# Changing a minibinder against a DUF6699 protein

The target is a DUF6699 domain-containing protein from Microascaceae fungi, possibly just one domain of it.

Target sequence: MAATAKKTDVRNINDLEKEGIELKISPETQKTGWKINTSPSTVDDPAVLKELLTTPAVKRIDLQFPLGIEVTARNLKGVTIKDALDAIHKAYKKRADDELDNPYLAGFEWDKEESWTKLIVHLSKTSSAPIEKKKKK

Starting binder, 88 residues: MSEEERRRLIEELRRDVEDYFELARKVMAKYGDEESAEILKRMVLEFVDEGEEEGVVVVESPKYLYRVKFRVINDRIFMRLKILNLNQ

Predicted structure:
């Protein structure tokens, strides 16, 4: 019977400012090795996809690309890493590799001085996965 | 942290800065100020070399102010460019 007193900590992101709650983003989002025009299932470790994107969990979050578009991830049970990557992929899946200067997801940033309700999407030129020493020459 | 580990981290952060400013230079070129991107990059690199984990650097041209805010999060450096029109 743990559920009777258990609070569901899935928030409306629009309430964070007045409650003084700062979002924390899962550090796993910086290690996906994922190209945004490929299926999210191609992340280096697919087990991370079911983890929550943020703490506290939120039902909806906007993802702002620098100098670009904005996409929205939604999940009433809390936006997961998969939900965020799905939203990104939907916008980019038809882009060819030569249409993307920086194709890898590098991570997300929450900056309350810019927005309490959006994450900034950071992309990179190369994969963010840990570098194994290349054994093939 | 060992000195070798610190040096490797700084090298990784510097590579992230170089990659970001390749894109930022292209954006700033559309405003006629591509040379200012090198100045901003050098400012960020100085902070990174000193071990600073966040900061703001600014360069002004005749028409625009360019601000890059940077932040190190989990051994990655993230940067954002804002461009403000100078109406004086």
């Amino acid at each position: 019977m743990a559920a009777t007193a258990k609070k569901t900590d899935v928030r409306n992101i629009n309430d964070l400012e007045k409650e003084g709650i700062e979002l924390k983003i899962s550090p796993e989002t910086q290690k996906t090795g994922w190209k945004i025009n490929t299926s999210p299932s191609t992340v280096d470790d697919p087990a991370v996809l079911k983890e929550l994107l943020t703490t506290p969990a939120v039902k909806r979050i906007d993802l702002q690309f620098p100098l670009g578009i904005e996409v929205t991830a939604r999940n009433l049970k809390g936006v997961t890493i998969k939900d965020a990557l799905d939203a990104i992929h939907k916008a980019y899946k038809k882009r060819a590799d030569d249409e993307l200067d920086n194709p890898y997801l590098a991570g997300f940033e929450w900056d309350k001085e810019e927005s309490w309700t959006k994450l900034i999407v950071h992309l990179s030129k190369t994969s963010s996965a840990p570098i194994e020493k290349k054994k093939k020459k | 942290m060992s000195e070798e580990e610190r040096r490797r981290l700084i090298e990784e952060l510097r590579r992230d800065v170089e990659d970001y400013f390749e894109l930022a230079r292209k954006v700033m070129a559309k405003y006629g100020d591509e040379e200012s991107a090198e100045i901003l990059k050098r400012m960020v690199l100085e902070f990174v070399d000193e071990g600073e984990e966040e900061g703001v650097v600014v360069v002004e041209s005749p028409k625009y102010l360019y601000r890059v805010k940077f932040r190190v999060i989990n051994d990655r450096i993230f940067m954002r460019l804002k461009i403000l029109n100078l109406n004086q």

The target's site combines strand residues such as Ala106, Glu109 and His122, helical Gln30, and loops carrying Pro66, Leu67, Asp111, Glu114 and Lys125. All structures and outcomes here are computed, and none has been confirmed by experiment.

## 1. Tyr20Lys

Is Tyr20Lys predicted to bind better than, worse than or the same as the starting design?

Prediction: Worse. In the binder's first helix, Tyr20 has no consistent target contact, and lysine only grazes target Leu123. The contacts leave the decline unexplained.

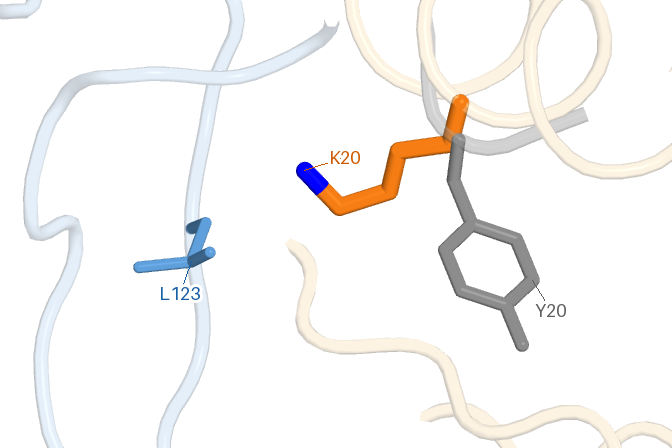
Tyr20Lys near target Leu123, with the old side chain gray, the new orange and target residues blue. Throughout, dashed lines are the polar contacts of just the one model drawn; the discussion ignores those that don't recur across predictions.

## 2. Arg80Glu

Is Arg80Glu expected to increase affinity?

Prediction: No, a large decrease is expected. On the binder's third strand, Arg80 forms salt bridges with target Glu109, Asp111 and Glu114. Glutamate yields no reliable pose, probably because this acidic cluster repels it.

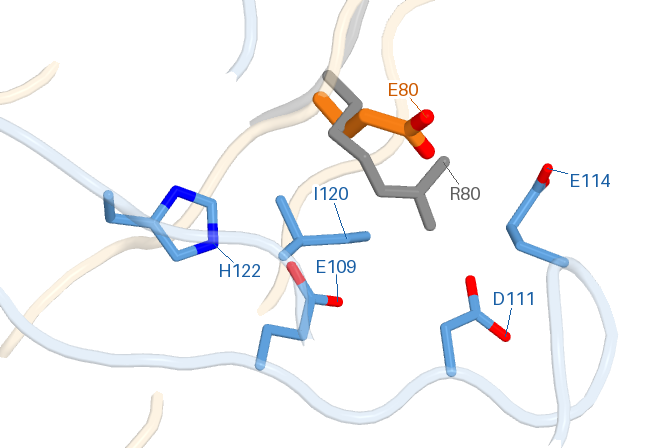
Arg80Glu with target Glu109, Asp111 and Glu114.

## 3. Glu12Ser and Tyr20Lys

Would you expect Glu12Ser with Tyr20Lys to destabilise the complex?

Prediction: Yes, that is likely. In the first helix, Ser12 gains a hydrogen bond to target Ile131's backbone, while Lys20 again brushes target Leu123. The pair fares much like Tyr20Lys alone.

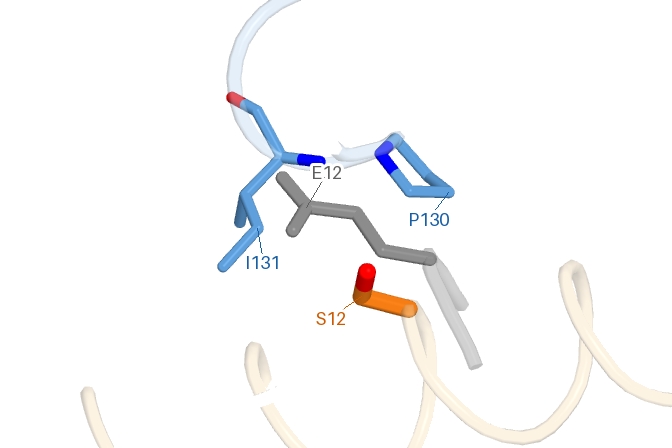
Glu12Ser with target Pro130 and Ile131.

## 4. Phe78Tyr and Met79Pro

Is Phe78Tyr with Met79Pro classed as affinity-enhancing, affinity-reducing or neutral?

Prediction: Affinity-enhancing. On the third strand, Tyr78 keeps phenylalanine's packing against target Ala106 and His122 but loses Gln30 and Gly107. Position 79's faint contact moves from target His122 to Pro66. The binder shifts, and its Tyr20 hydrogen-bonds to target Pro66's backbone. Neither change can be credited alone, and both carry forward.

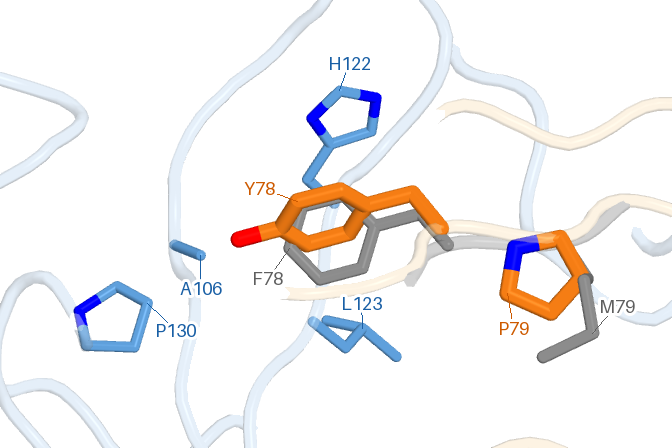
Phe78Tyr and Met79Pro with target Ala106 and His122, the old binder overlaid on the new pose.

## 5. Tyr20Lys and Tyr78His

Is Tyr20Lys with Tyr78His a stronger predicted binder than the best design so far?

Prediction: No, much weaker. No dependable pose emerges. Losing both tyrosines plausibly removes two supports, against target Pro66 and Leu67 and against target Ala106 and His122.

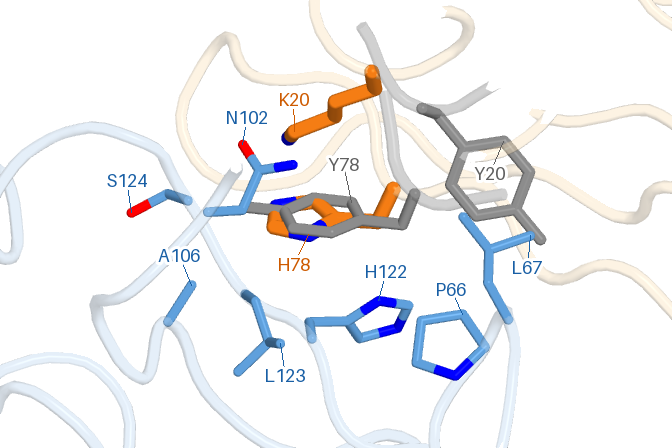
Tyr20Lys and Tyr78His with target Pro66, Leu67, Ala106 and His122.

## 6. Asp16Glu and Tyr78Phe

What's the verdict on Asp16Glu with Tyr78Phe?

Prediction: Favourable, with improved modelled binding. Position 16, in the first helix, loses its salt bridge to target Lys125, while Phe78 regains packing against target Gln30. As the pose shifts, binder Glu22 pairs with target Lys125 and binder Lys26 with target Asp101, which may compensate. Both changes join Pro79 in the best design so far.

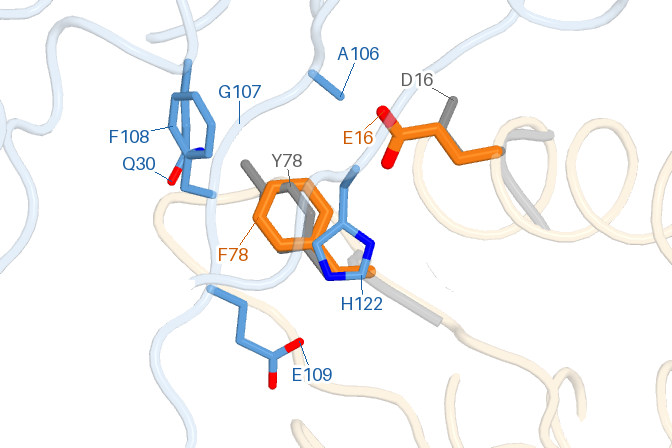
Asp16Glu and Tyr78Phe with target Gln30, Ala106 and His122, the old binder overlaid on the new pose.

## 7. Asn74Trp and Phe78Thr

Is Asn74Trp with Phe78Thr predicted to bind better, worse or the same?

Prediction: Far worse, with no trustworthy pose. The binder's loop residue Asn74 hydrogen-bonds to target Gln30, which Phe78 also touches. Tryptophan may be too bulky and threonine too small, but their effects cannot be separated.

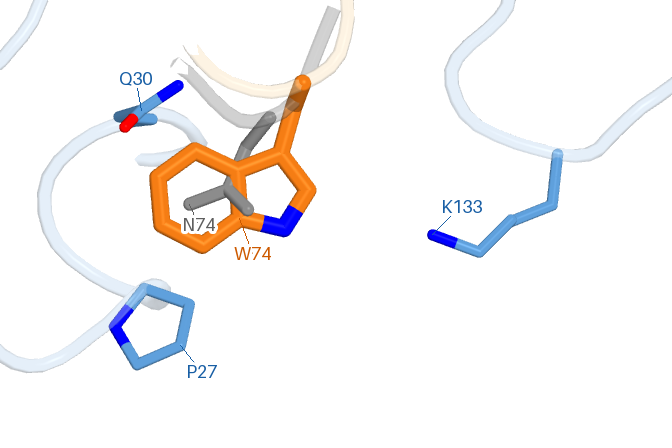
Asn74Trp with target Pro27 and Gln30, the variant overlaid on the earlier pose.

## 8. Tyr20Lys

Is Tyr20Lys expected to increase the affinity of the best design so far?

Prediction: No, a large drop is expected. Tyr20 lacks a lasting contact here, and lysine merely skims target Asn102 and Leu123. Binder Glu12 and Arg76 lose packing against target Pro130 and Ala106, respectively, suggesting an indirect effect.

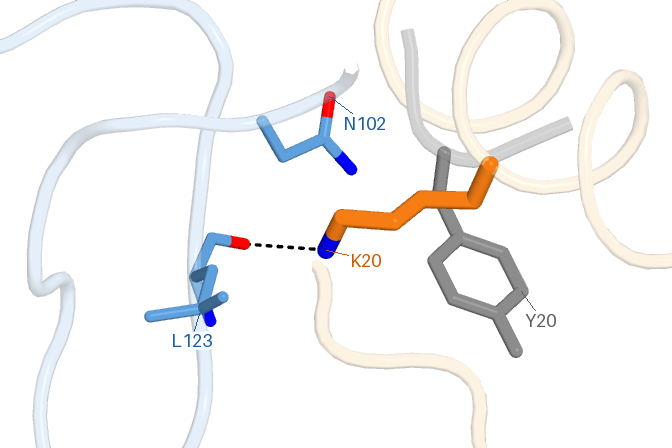
Tyr20Lys with target Asn102 and Leu123.

## 9. Ile73Val and Phe78Arg

Would you expect Ile73Val with Phe78Arg to destabilise the complex?

Prediction: Yes, probably severely. On the second strand, position 73 loses its backbone hydrogen bond to target Gln30 and its packing against Glu109. Arg78 bonds to target Glu109 and His122 but leaves Gln30 and Ala106, and the pose shifts. The new polar contacts apparently cannot make up for these losses.

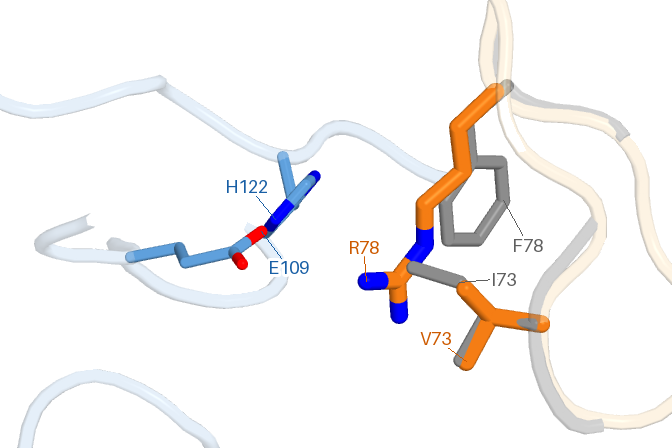
Ile73Val and Phe78Arg with target Glu109 and His122, the old binder overlaid on the new pose.

## 10. Leu81Phe and Ile83Arg

Is Leu81Phe with Ile83Arg classed as affinity-enhancing, affinity-reducing or neutral?

Prediction: Strongly affinity-reducing. On the third strand, Leu81 rests against target Leu67 and Ile83 lightly touches it. Neither replacement holds a target contact, suggesting that this hydrophobic spot suits aliphatic side chains.

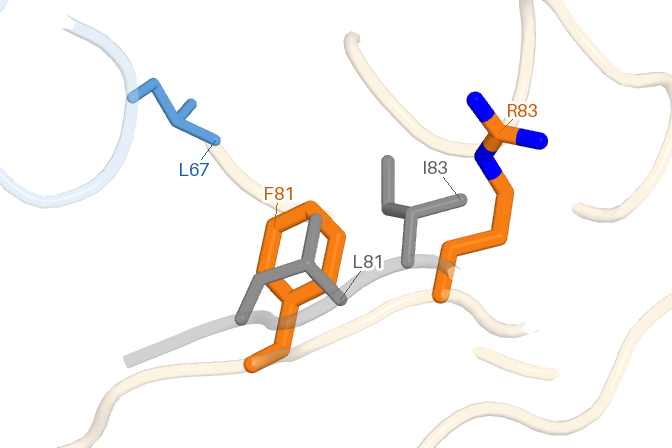
Leu81Phe and Ile83Arg with target Leu67.

## 11. Arg80His and Leu81Val

Is Arg80His with Leu81Val a stronger predicted binder than the best design so far?

Prediction: No, far weaker. Val81 still meets target Leu67, but His80 keeps only target Pro66 and loses all of arginine's salt bridges. Histidine, shorter and mostly uncharged, is the likelier cause.

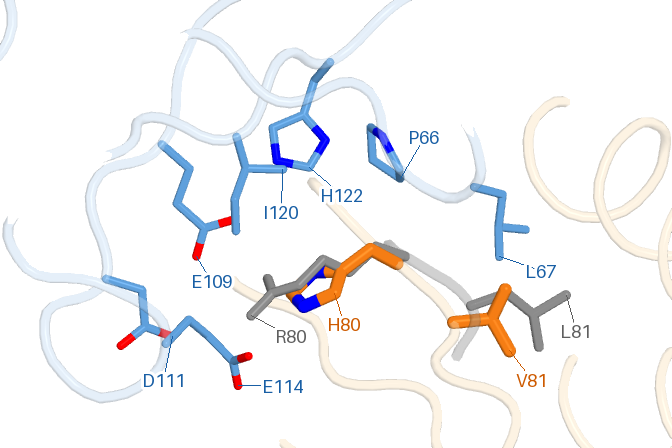
Arg80His and Leu81Val with target Pro66, Leu67, Glu109, Asp111 and Glu114.

## 12. Ile73Arg and Arg76Tyr

What's the verdict on Ile73Arg with Arg76Tyr?

Prediction: Very unfavourable, with no credible pose. Ile73 contacts target Gln30 and Glu109, while third-strand Arg76 lies against target Ala106 and Ala129. Either replacement could disturb that fit.

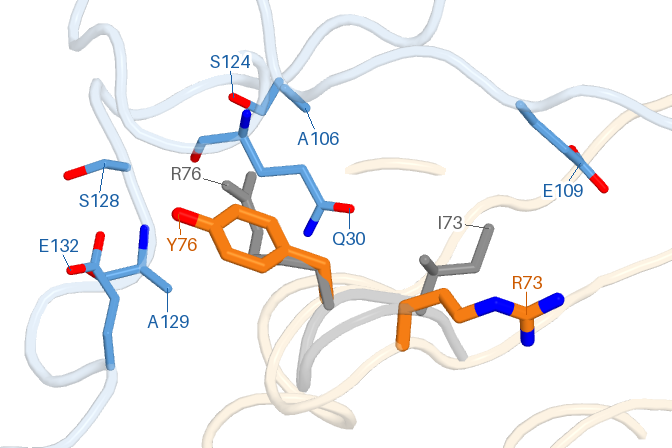
Ile73Arg and Arg76Tyr with target Gln30, Ala106, Glu109 and Ala129, the variant overlaid on the earlier pose.

## 13. Asp75His and Phe78His

Is Asp75His with Phe78His predicted to bind better, worse or the same?

Prediction: Much worse. Loop position 75 stays without a stable target contact. His78 hydrogen-bonds to target His122 but gives up Gln30 and Ala106, and the binder shifts. A smaller, more polar ring may cover this surface poorly.

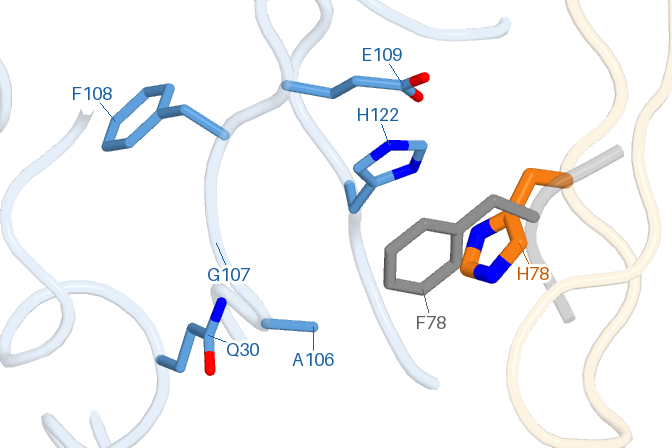
Phe78His with target Gln30, Ala106 and His122.

## 14. Arg71Gln and Arg76Gln

Is Arg71Gln with Arg76Gln expected to increase affinity?

Prediction: No, a decrease is expected. Second-strand position 71 loses its salt bridge to target Glu109, and position 76 trades target Ala106 and Ala129 for Ser124. The shifted pose also brings binder Asp19 near target Asp101. Poorer charge matching may explain the decline.

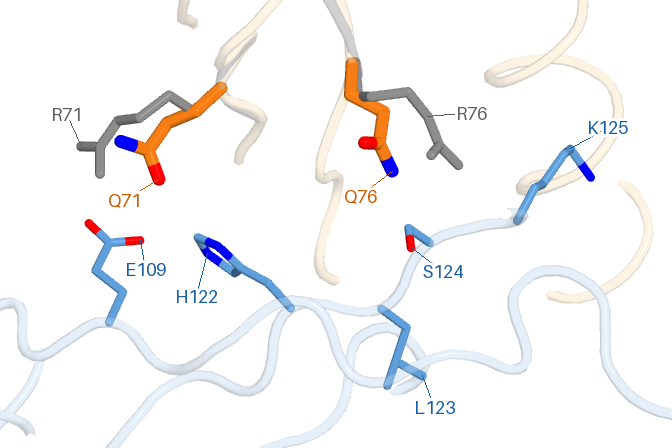
Arg71Gln and Arg76Gln with target Glu109 and Ser124, the old binder overlaid on the new pose.

## 15. Glu60Lys

Would you expect Glu60Lys to destabilise the complex?

Prediction: No, stability likely stays about the same. Neither side chain at this first-strand position engages the target, which may be why reversing the charge matters little. Glu60 stays.

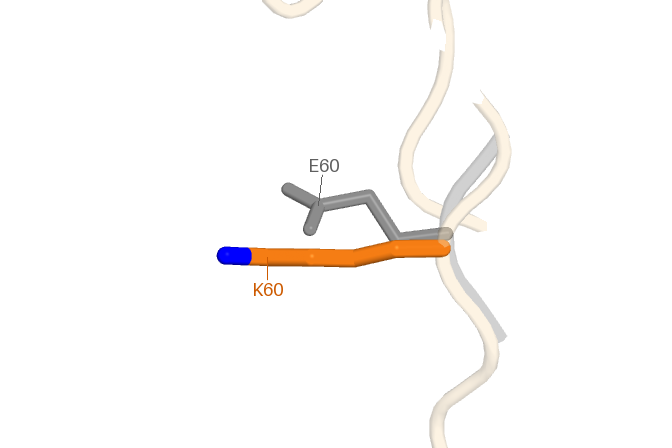
Glu60Lys, with no target residue close enough to draw.

## 16. Leu13Arg

Is Leu13Arg classed as affinity-enhancing, affinity-reducing or neutral?

Prediction: Affinity-enhancing. Neither leucine nor arginine at this first-helix position contacts the target consistently. Binder Arg76 gains a hydrogen bond to target Ser124, so the benefit may be indirect. The change is kept.

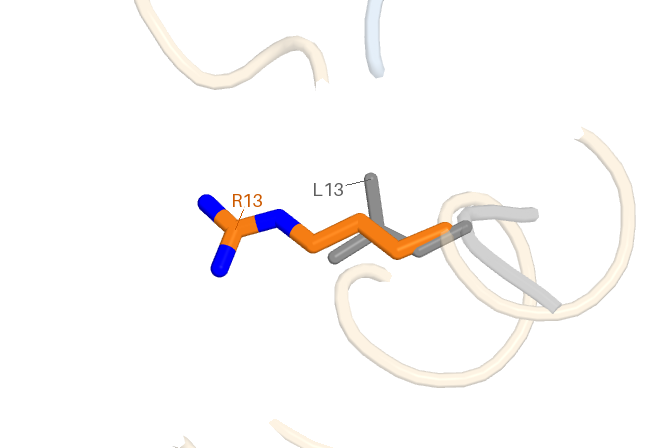
Leu13Arg, with no target residue close enough to draw.

## What the target wants

The best design overall carries Leu13Arg, Asp16Glu and Met79Pro. It is predicted to bind far better than the starting design, with a confidently modelled interface.

Final sequence: MSEEERRRLIEERRREVEDYFELARKVMAKYGDEESAEILKRMVLEFVDEGEEEGVVVVESPKYLYRVKFRVINDRIFPRLKILNLNQ

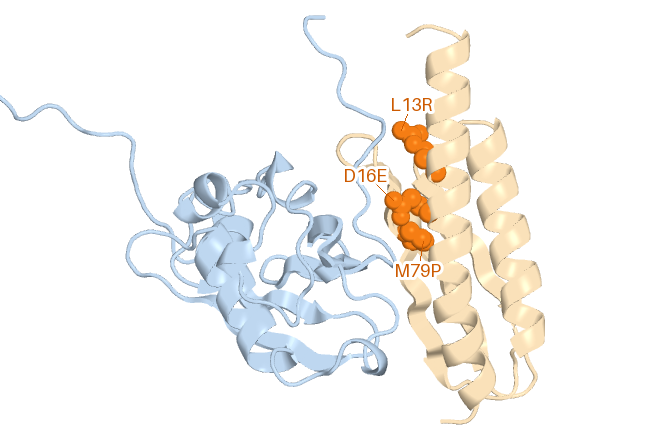
The final complex, with the target pale blue, the binder pale orange and changed side chains as orange spheres.

The predictions favor long, positive side chains facing the target's acidic Glu109, Asp111, Glu113 and Glu114. Binder Arg80 has the clearest evidence, and Arg67, Lys69 and Arg71 add further salt bridges. On the helix, binder Glu22 and Lys26 complement target Lys125 and Asp101.

They also favor phenylalanine or tyrosine at binder position 78, against target Ala106 and His122. Binder Ile73 and Asn74 hold target Gln30, Arg76 reaches target Ala106 and Ser124, and aliphatic Leu81 and Ile83 cover target Leu67. Support for these preferences comes from paired changes, so it is less certain.

The predictions argue against glutamate at binder position 80, lysine at 20 and, more tentatively, histidine at 80 or histidine, threonine or arginine at 78. A new hydrogen bond or salt bridge is no guarantee of a predicted gain when existing packing is lost.